# Replacements in a minibinder against a DUF6477 family protein

The target is a DUF6477 family protein from Planktomarina.

Target sequence: MRHIELRLNTLKRPKLMLEAARNGLASYDPSRHLPGLLGGSLHRSKTGQLDCLLDIEETYNRLRKEKRAEYSPARHIRYLIAILAEYSSLKKT

Starting binder: SWRELRREFLRRAARVFPFKGEAAMRLVAEIERASEAPGISPEERRFYEELADEVVLTYFRAIRDSLPPDLRRELEEFIAEMESLQ

Here is the predicted structure of the unmutated complex.
């Protein structure tokens, strides 16, 4: 938990990306959405899944900063939504 | 044409986005689910993936004038970055 909190507290993303992700929480459904986001990492622990989501999100943020053509703002926000939702779920344990 | 239909859809969506950010993100989620449909062709998948990105950008453009100046500048820089990828 503390490791995950540190990673989350050091996220430096545009405020509007984070706000868009927060607006997406109401329609997030982990049973539908996590398999496509995690693939083979779906079998990991909740902490492991969250670390995986953070790693993938970091890759998207690097694509954005490097202005790469494969960057997708919708996919980037999808990972941010999952991170916020899964962190919230993990805190309730 | 499909391009004209997409343009009209996005124009209508932009009129509500300033007041309904959850609706915008719900629309994105539904489009992404369509892109993941079983049996979808690569062309259809790409169409939906691009549409999802356009909805996000349309939402950001729609809220621009309602933002304080510092957030508006951040938004304009983000949009310019995304448009430079084209």
């Amino acid at each position: 938990m503390r490791h995950i909190e540190l990673r989350l507290n050091t996220l430096k993303r545009p405020k509007l990306m984070l706000e868009a992700a927060r607006n997406g929480l109401a329609s997030y459904d982990p049973s539908r959405h996590l398999p496509g986001l995690l693939g083979g990492s779906l079998h990991r622990s909740k902490t492991g899944q969250l670390d995986c989501l953070l790693d993938i999100e970091e890759t998207y943020n690097r694509l954005r900063k490097e202005k790469r053509a494969e960057y997708s703002p919708a996919r980037h926000i999808r990972y941010l939504i999952a991170i916020l939702a899964e962190y919230s779920s993990l805190k309730k344990t | 044409s499909w391009r004209e239909l997409r343009r009209e859809f996005l124009r209508r969506a932009a009129r509500v986005f300033p007041f309904k950010g959850e609706a915008a993100m719900r629309l994105v989620a539904e489009i992404e689910r369509a892109s993941e449909a079983p049996g979808i062709s690569p062309e259809e998948r790409r169409f939906y993936e691009e549409l999802a990105d356009e909805v996000v950008l349309t939402y950001f453009r729609a809220i621009r004038d309602s933002l304080p100046p510092d957030l508006r500048r951040e938004l304009e820089e983000f949009i310019a970055e995304m448009e430079s990828l084209q």

Every structure and every statement about binding here comes from computation, not from laboratory measurement.

## Round 1: S84A

Replacing binder S84 with alanine leaves predicted affinity much lower. The serine, in helix 4, only grazes target K67, while the alanine makes no lasting contact and the binder docks differently. So slight a contact does not explain so large a drop. The starting design remains the baseline.

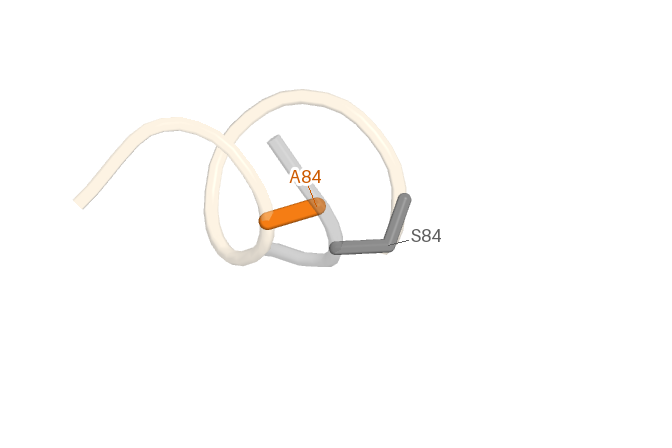
S84A with the old binder overlaid on the new pose, old side chain gray and new orange; no target residue (blue in close-ups) is near enough to draw. Dashes in these pictures mark polar contacts in a single prediction; the text goes by what most predictions agree on, which may be fewer bonds.

## Round 2: R33A and D53F

Predicted affinity is far lower with R33A and D53F. In helix 3, binder D53 hydrogen-bonds to target S72 and the backbone of A74, which phenylalanine's side chain cannot do. In helix 2, alanine removes a like-charge pairing with target R32. Neither new residue keeps a contact, and the pose changes. Losing the hydrogen bonds plausibly outweighs any relief from repulsion.

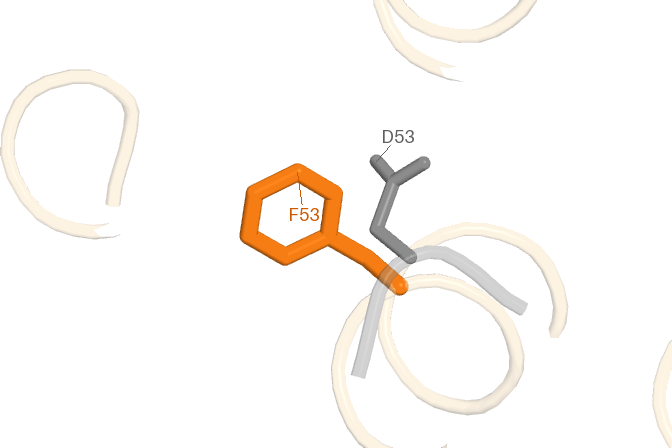
D53F, with the old binder overlaid on the new pose and no target residue within drawing range.

## Round 3: L71I and L85F

Two helix 4 replacements, L71I and L85F, give much lower predicted affinity. Binder L71 rests against target K15, and L85 against target K67, R68 and Y71. Both sets of contacts vanish, the pose shifts, and binder E74 loses its hydrogen bond to the target's L16 backbone. The new residues are still hydrophobic, so shape may be the difficulty.

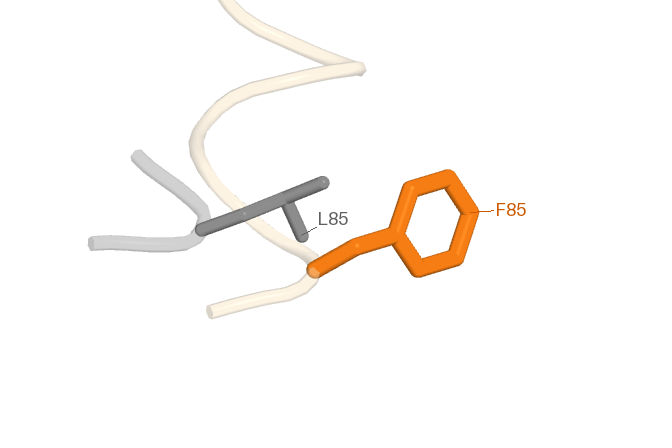
L85F after overlaying the old binder on the new pose, with no target residue close enough to show.

## Round 4: W2R and D53E

With W2R and D53E, predicted affinity falls far below the baseline's. No reliable binding arrangement emerges, so the new contacts are unknown. Glutamate keeps the charge of binder D53 but may be too long for its hydrogen bonds. Binder W2, in helix 1, has no regular target contact, though losing it could disturb the fold.

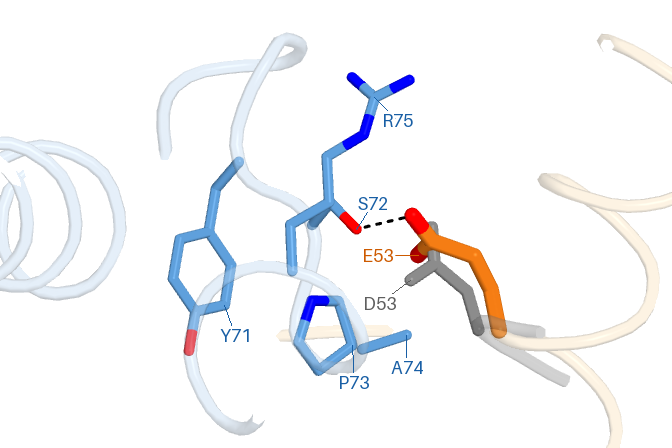
D53E beside target Y71, S72, P73, A74 and R75.

## Round 5: R33T and L75F

The pair R33T and L75F also has far lower predicted affinity. The variant cannot be placed on the target with confidence. Threonine removes the positive charge facing target R32, while phenylalanine puts a bulky ring where binder L75, in helix 4, meets target L16. Crowding there is a possible cause, but the two effects cannot be separated.

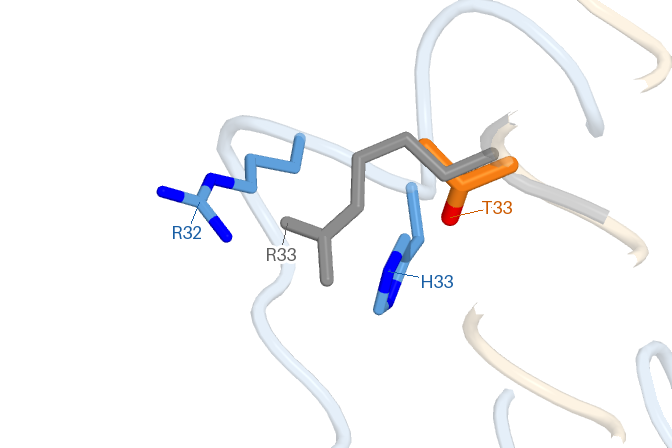
R33T near target R32 and H33, with the variant superimposed on the earlier design's pose.

## Round 6: F17N and M25L

F17N with M25L sends predicted affinity sharply lower. Binder M25, in helix 2, lies across target A20, N23 and G24; leucine holds none of these in the altered pose. Flexible methionine may suit this shallow surface better. Position 17 stays off the interface, but a polar asparagine there could weaken helix 1's packing.

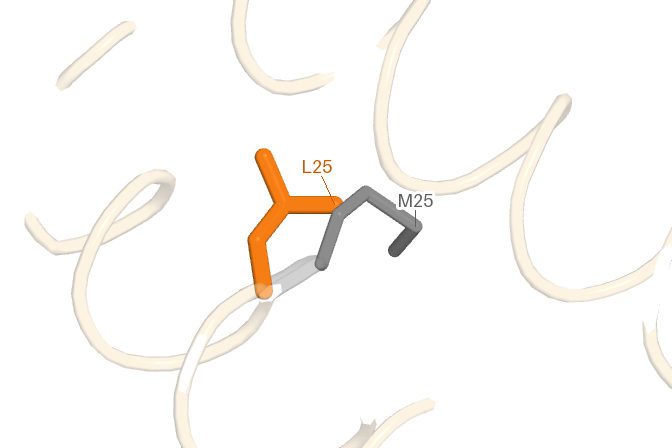
M25L, with the old binder superimposed on the new pose and no target residue near enough to appear.

## Round 7: E22D and F60L

Shortening two side chains through E22D and F60L yields much lower predicted affinity. In the baseline, binder E22 reaches from helix 2 to target N23, and binder F60 in helix 3 covers target L16 and A20. The variant has no trustworthy pose, so lost reach or reduced hydrophobic coverage can only be suspected.

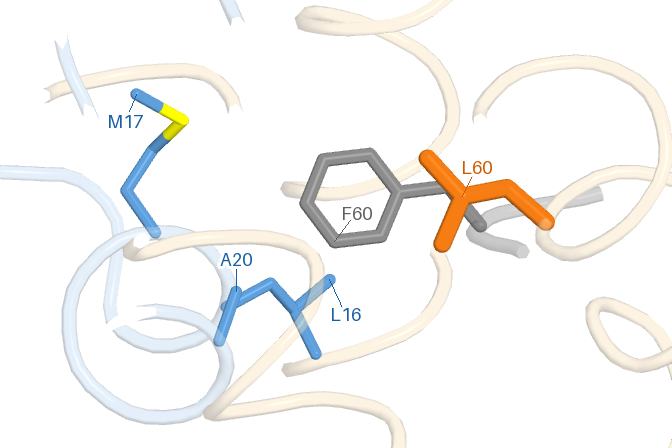
F60L with target L16, M17 and A20, the variant overlaid on the earlier design's pose.

## Round 8: R26E and L85P

Predicted affinity is lower for R26E with L85P. Binder R26, in helix 2, leans on target S27, which the glutamate merely brushes. Proline at 85 keeps only a faint contact with target K67 and may also fray the helix end. Both sites loosen, and the baseline stands.

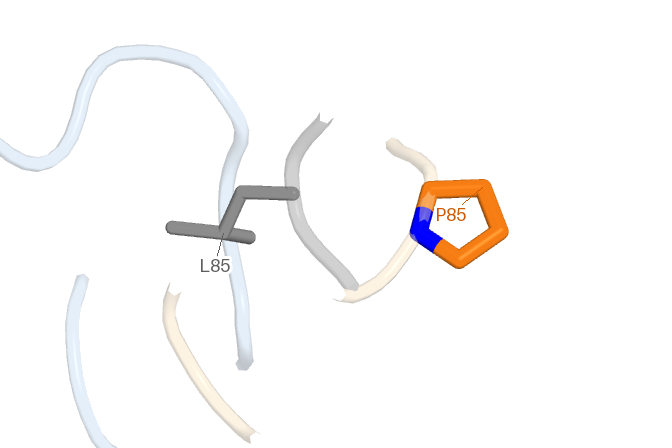
L85P, with the old binder placed over the new pose and no target residue in drawing range.

## Round 9: E32Q and L85A

E32Q and L85A leave predicted affinity essentially unchanged. In helix 2, binder E32 gives up its salt bridge to target R78, but glutamine still lies against that arginine and hydrogen-bonds to the target's A74 backbone. Binder E49 gains a salt bridge to target R75, while alanine at 85 only skims target A69. Gains and losses may cancel, and neither replacement is kept.

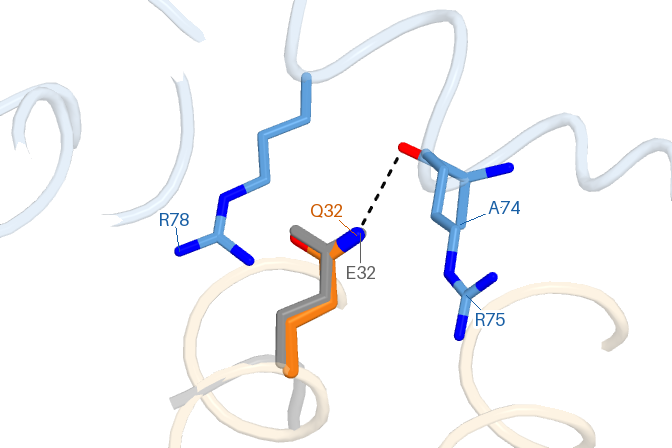
E32Q facing target A74, R75 and R78.

## Round 10: L71W

On its own, L71W makes predicted affinity lower. The leucine's contact with target K15 disappears, tryptophan finds no steady substitute, and the binder adopts another pose. Together with the isoleucine in round 3, this suggests that the site depends on leucine's shape more than on hydrophobicity alone.

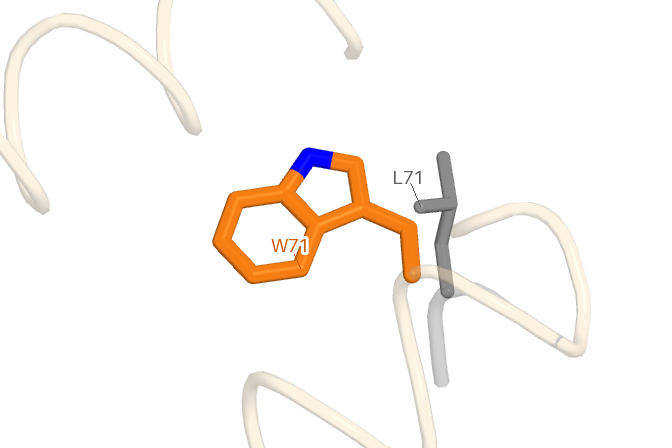
L71W, with the old binder overlaid on the new pose and no target residue close enough to include.

## Round 11: E32L

The single replacement E32L gives higher predicted affinity. Leucine trades the salt bridge with target R78 for packing against target A74, R75 and R78. Arginine side chains have nonpolar stems, which with the alanine probably make a good seat for it. Elsewhere, binder V28 meets target A74, binder E49 pairs with target R75, and binder Y59 hydrogen-bonds to target N23. This design becomes the baseline.

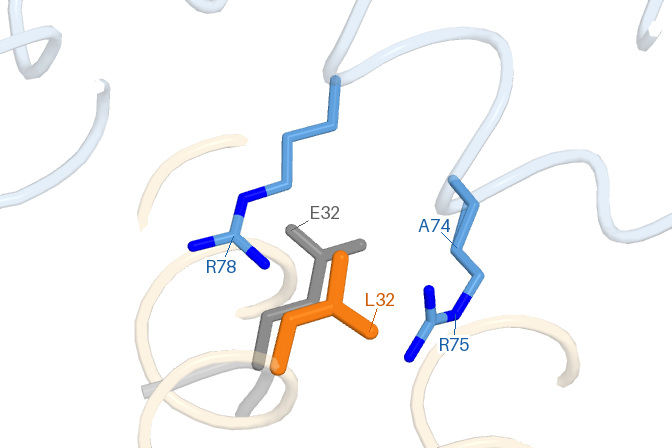
E32L against target A74, R75 and R78.

## Round 12: D53Y and L85A

Relative to the new baseline, D53Y with L85A has far lower predicted affinity. Tyrosine touches target P73 but loses aspartate's hydrogen bonds to target S72 and A74. Alanine keeps target K67 and loses R68, and binder F78 leaves target P73. New polar links from binder S35 and E36 to target R75 do not compensate. Since round 9 tolerates L85A, D53Y is the likelier cause.

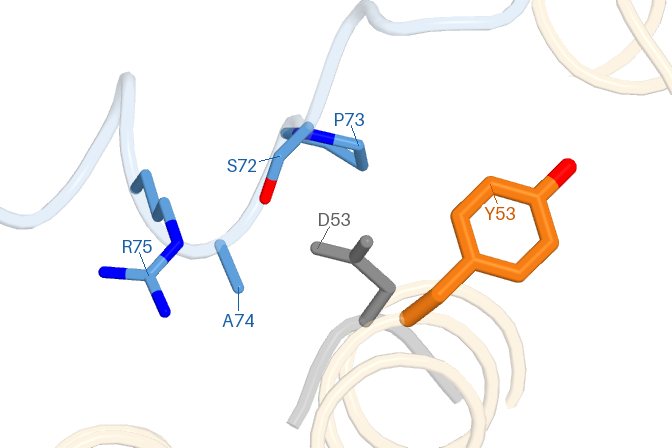
D53Y alongside target S72, P73, A74 and R75.

## Round 13: L32W and L85S

Combining L32W and L85S brings predicted affinity lower. Tryptophan retains target A74 and R78 and reaches I81, but lets go of R75, while serine only grazes target K67, R68 and A69. Binder R26, V28 and E49 lose contacts, although binder F78 and E81 engage target R64. The large ring may displace its neighbours, but the serine could contribute too.

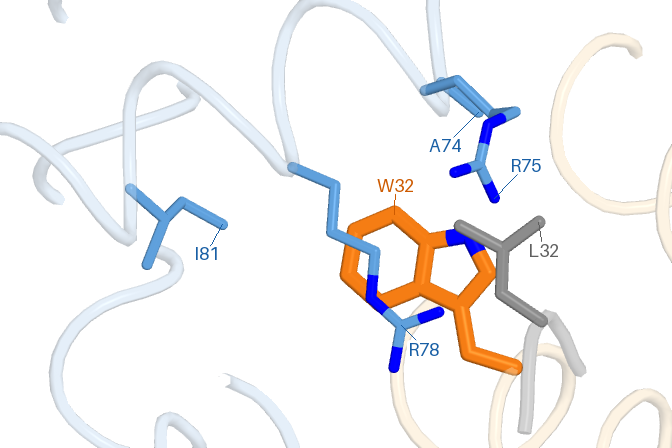
L32W among target A74, R75, R78 and I81.

## Round 14: A29L and R33E

Predicted affinity is higher with A29L and R33E, both in helix 2. Alanine has no consistent target contact, whereas leucine reaches target S27, R78 and I81. Glutamate turns the like-charge pairing with target R32 into a salt bridge. Binder F60 loses contact with target M17. Better filling and complementary charge may both help, and the pair joins E32L in the baseline.

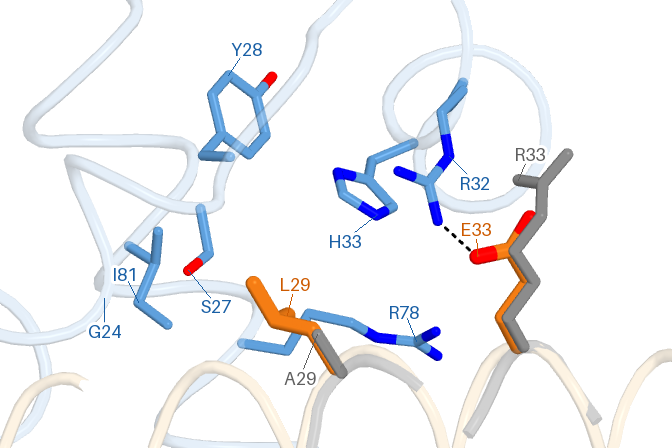
A29L and R33E with target G24, S27, Y28, R32, H33, R78 and I81.

## Round 15: A52N and F78K

A52N plus F78K results in lower predicted affinity. In helix 4, binder F78 contacts target M17 and P73; lysine keeps only M17 and brings a positive charge near target R64, probably a poor match. In helix 3, asparagine sits more firmly on target A74 than alanine does, and binder Y59 gains target A20. However, neighbouring binder D53 loses target S72 and P73.

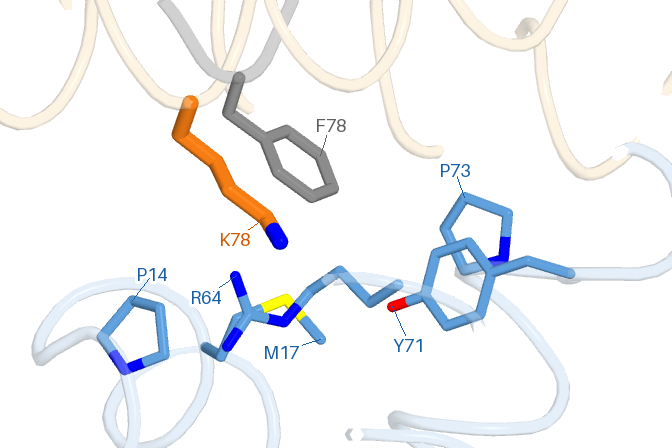
F78K surrounded by target P14, M17, R64, Y71 and P73.

## Round 16: S35A and E36D

There is little change in predicted affinity with S35A and E36D. In helix 2, aspartate forms salt bridges with target R75 and R78, where glutamate pairs with R78 alone. Alanine adds a light touch on target R75, and binder E33 nestles against target R32. Either acid appears to serve at 36, and the baseline stays as it is.

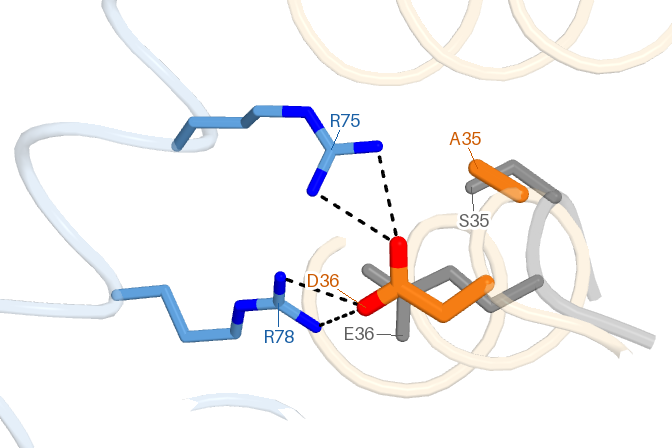
E36D and S35A next to target R75 and R78.

## Round 17: L75I and E77R

The helix 4 replacements L75I and E77R give higher predicted affinity. Isoleucine contacts target L16 just as leucine does, and position 77 has no persistent target contact before or after. The contacts therefore do not explain the gain. Both replacements enter the baseline.

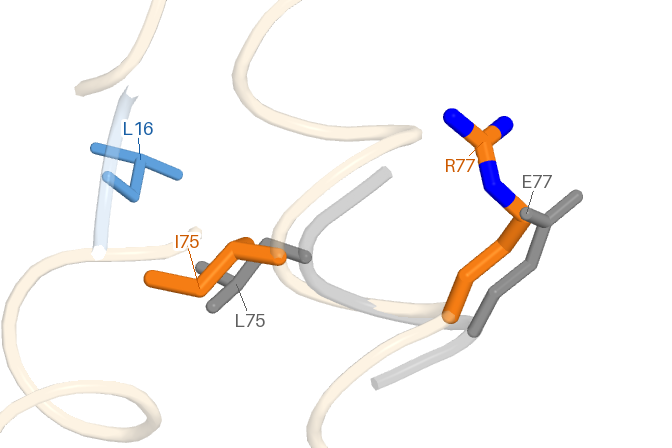
L75I and E77R, shown with target L16.

## Round 18: L29A and L32E

Restoring the original residues through L29A and L32E makes predicted affinity far lower. No dependable pose remains once the two leucines covering target S27, A74, R75, R78 and I81 are gone. This suggests that their packing anchors the baseline, although the starting design does dock without them. The reversions are discarded.

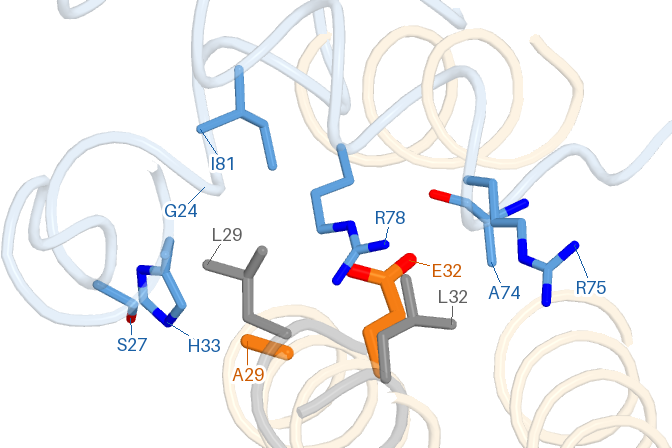
L29A and L32E with target G24, S27, H33, A74, R75, R78 and I81, the variant overlaid on the earlier design's pose.

## The final design

The best design overall comes from round 17 and carries A29L, E32L, R33E, L75I and E77R. Its predicted affinity is far higher than the starting binder's, and its interface is modelled with confidence.

Final binder: SWRELRREFLRRAARVFPFKGEAAMRLVLEILEASEAPGISPEERRFYEELADEVVLTYFRAIRDSLPPDLRREIERFIAEMESLQ

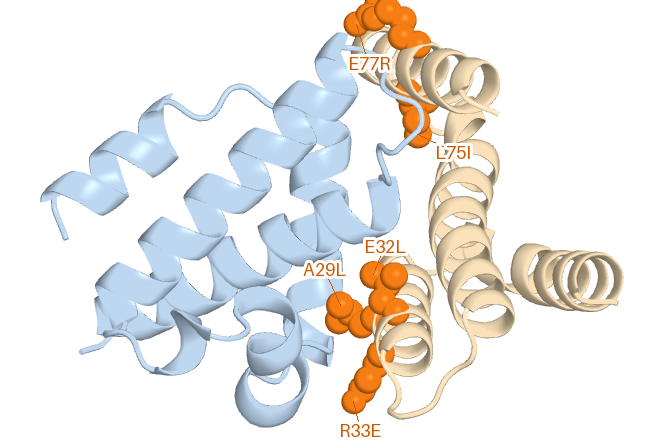
The whole final complex, with the target pale blue, the binder pale orange and side chains that differ from the start as orange spheres.

## What this target wants

The predictions favor medium-sized hydrophobic residues at binder positions 29 and 32, against target A74, I81 and the stems of R75 and R78. Leucine at 32 is the only gain traced to a single replacement. Around this patch they favor acids: binder E33 for target R32, glutamate or aspartate at 36 for target R78, and binder E49 for target R75. Aspartate appears best at binder position 53, hydrogen-bonding to target S72 and A74.

A second, largely nonpolar area uses binder M25, F60, L71, I75 and F78 to cover the target from K15 to G24, with binder E74 bonding to the backbone of target K15 and L16. Binder V56 and M82 add packing around target Y71 to I77, while L85 seems less essential.

The predictions argue against tryptophan at binder position 71. More tentatively, since the evidence comes from paired replacements, they disfavor aromatic rings at 32, 53 and 75, and positive charges facing target R32 or R64.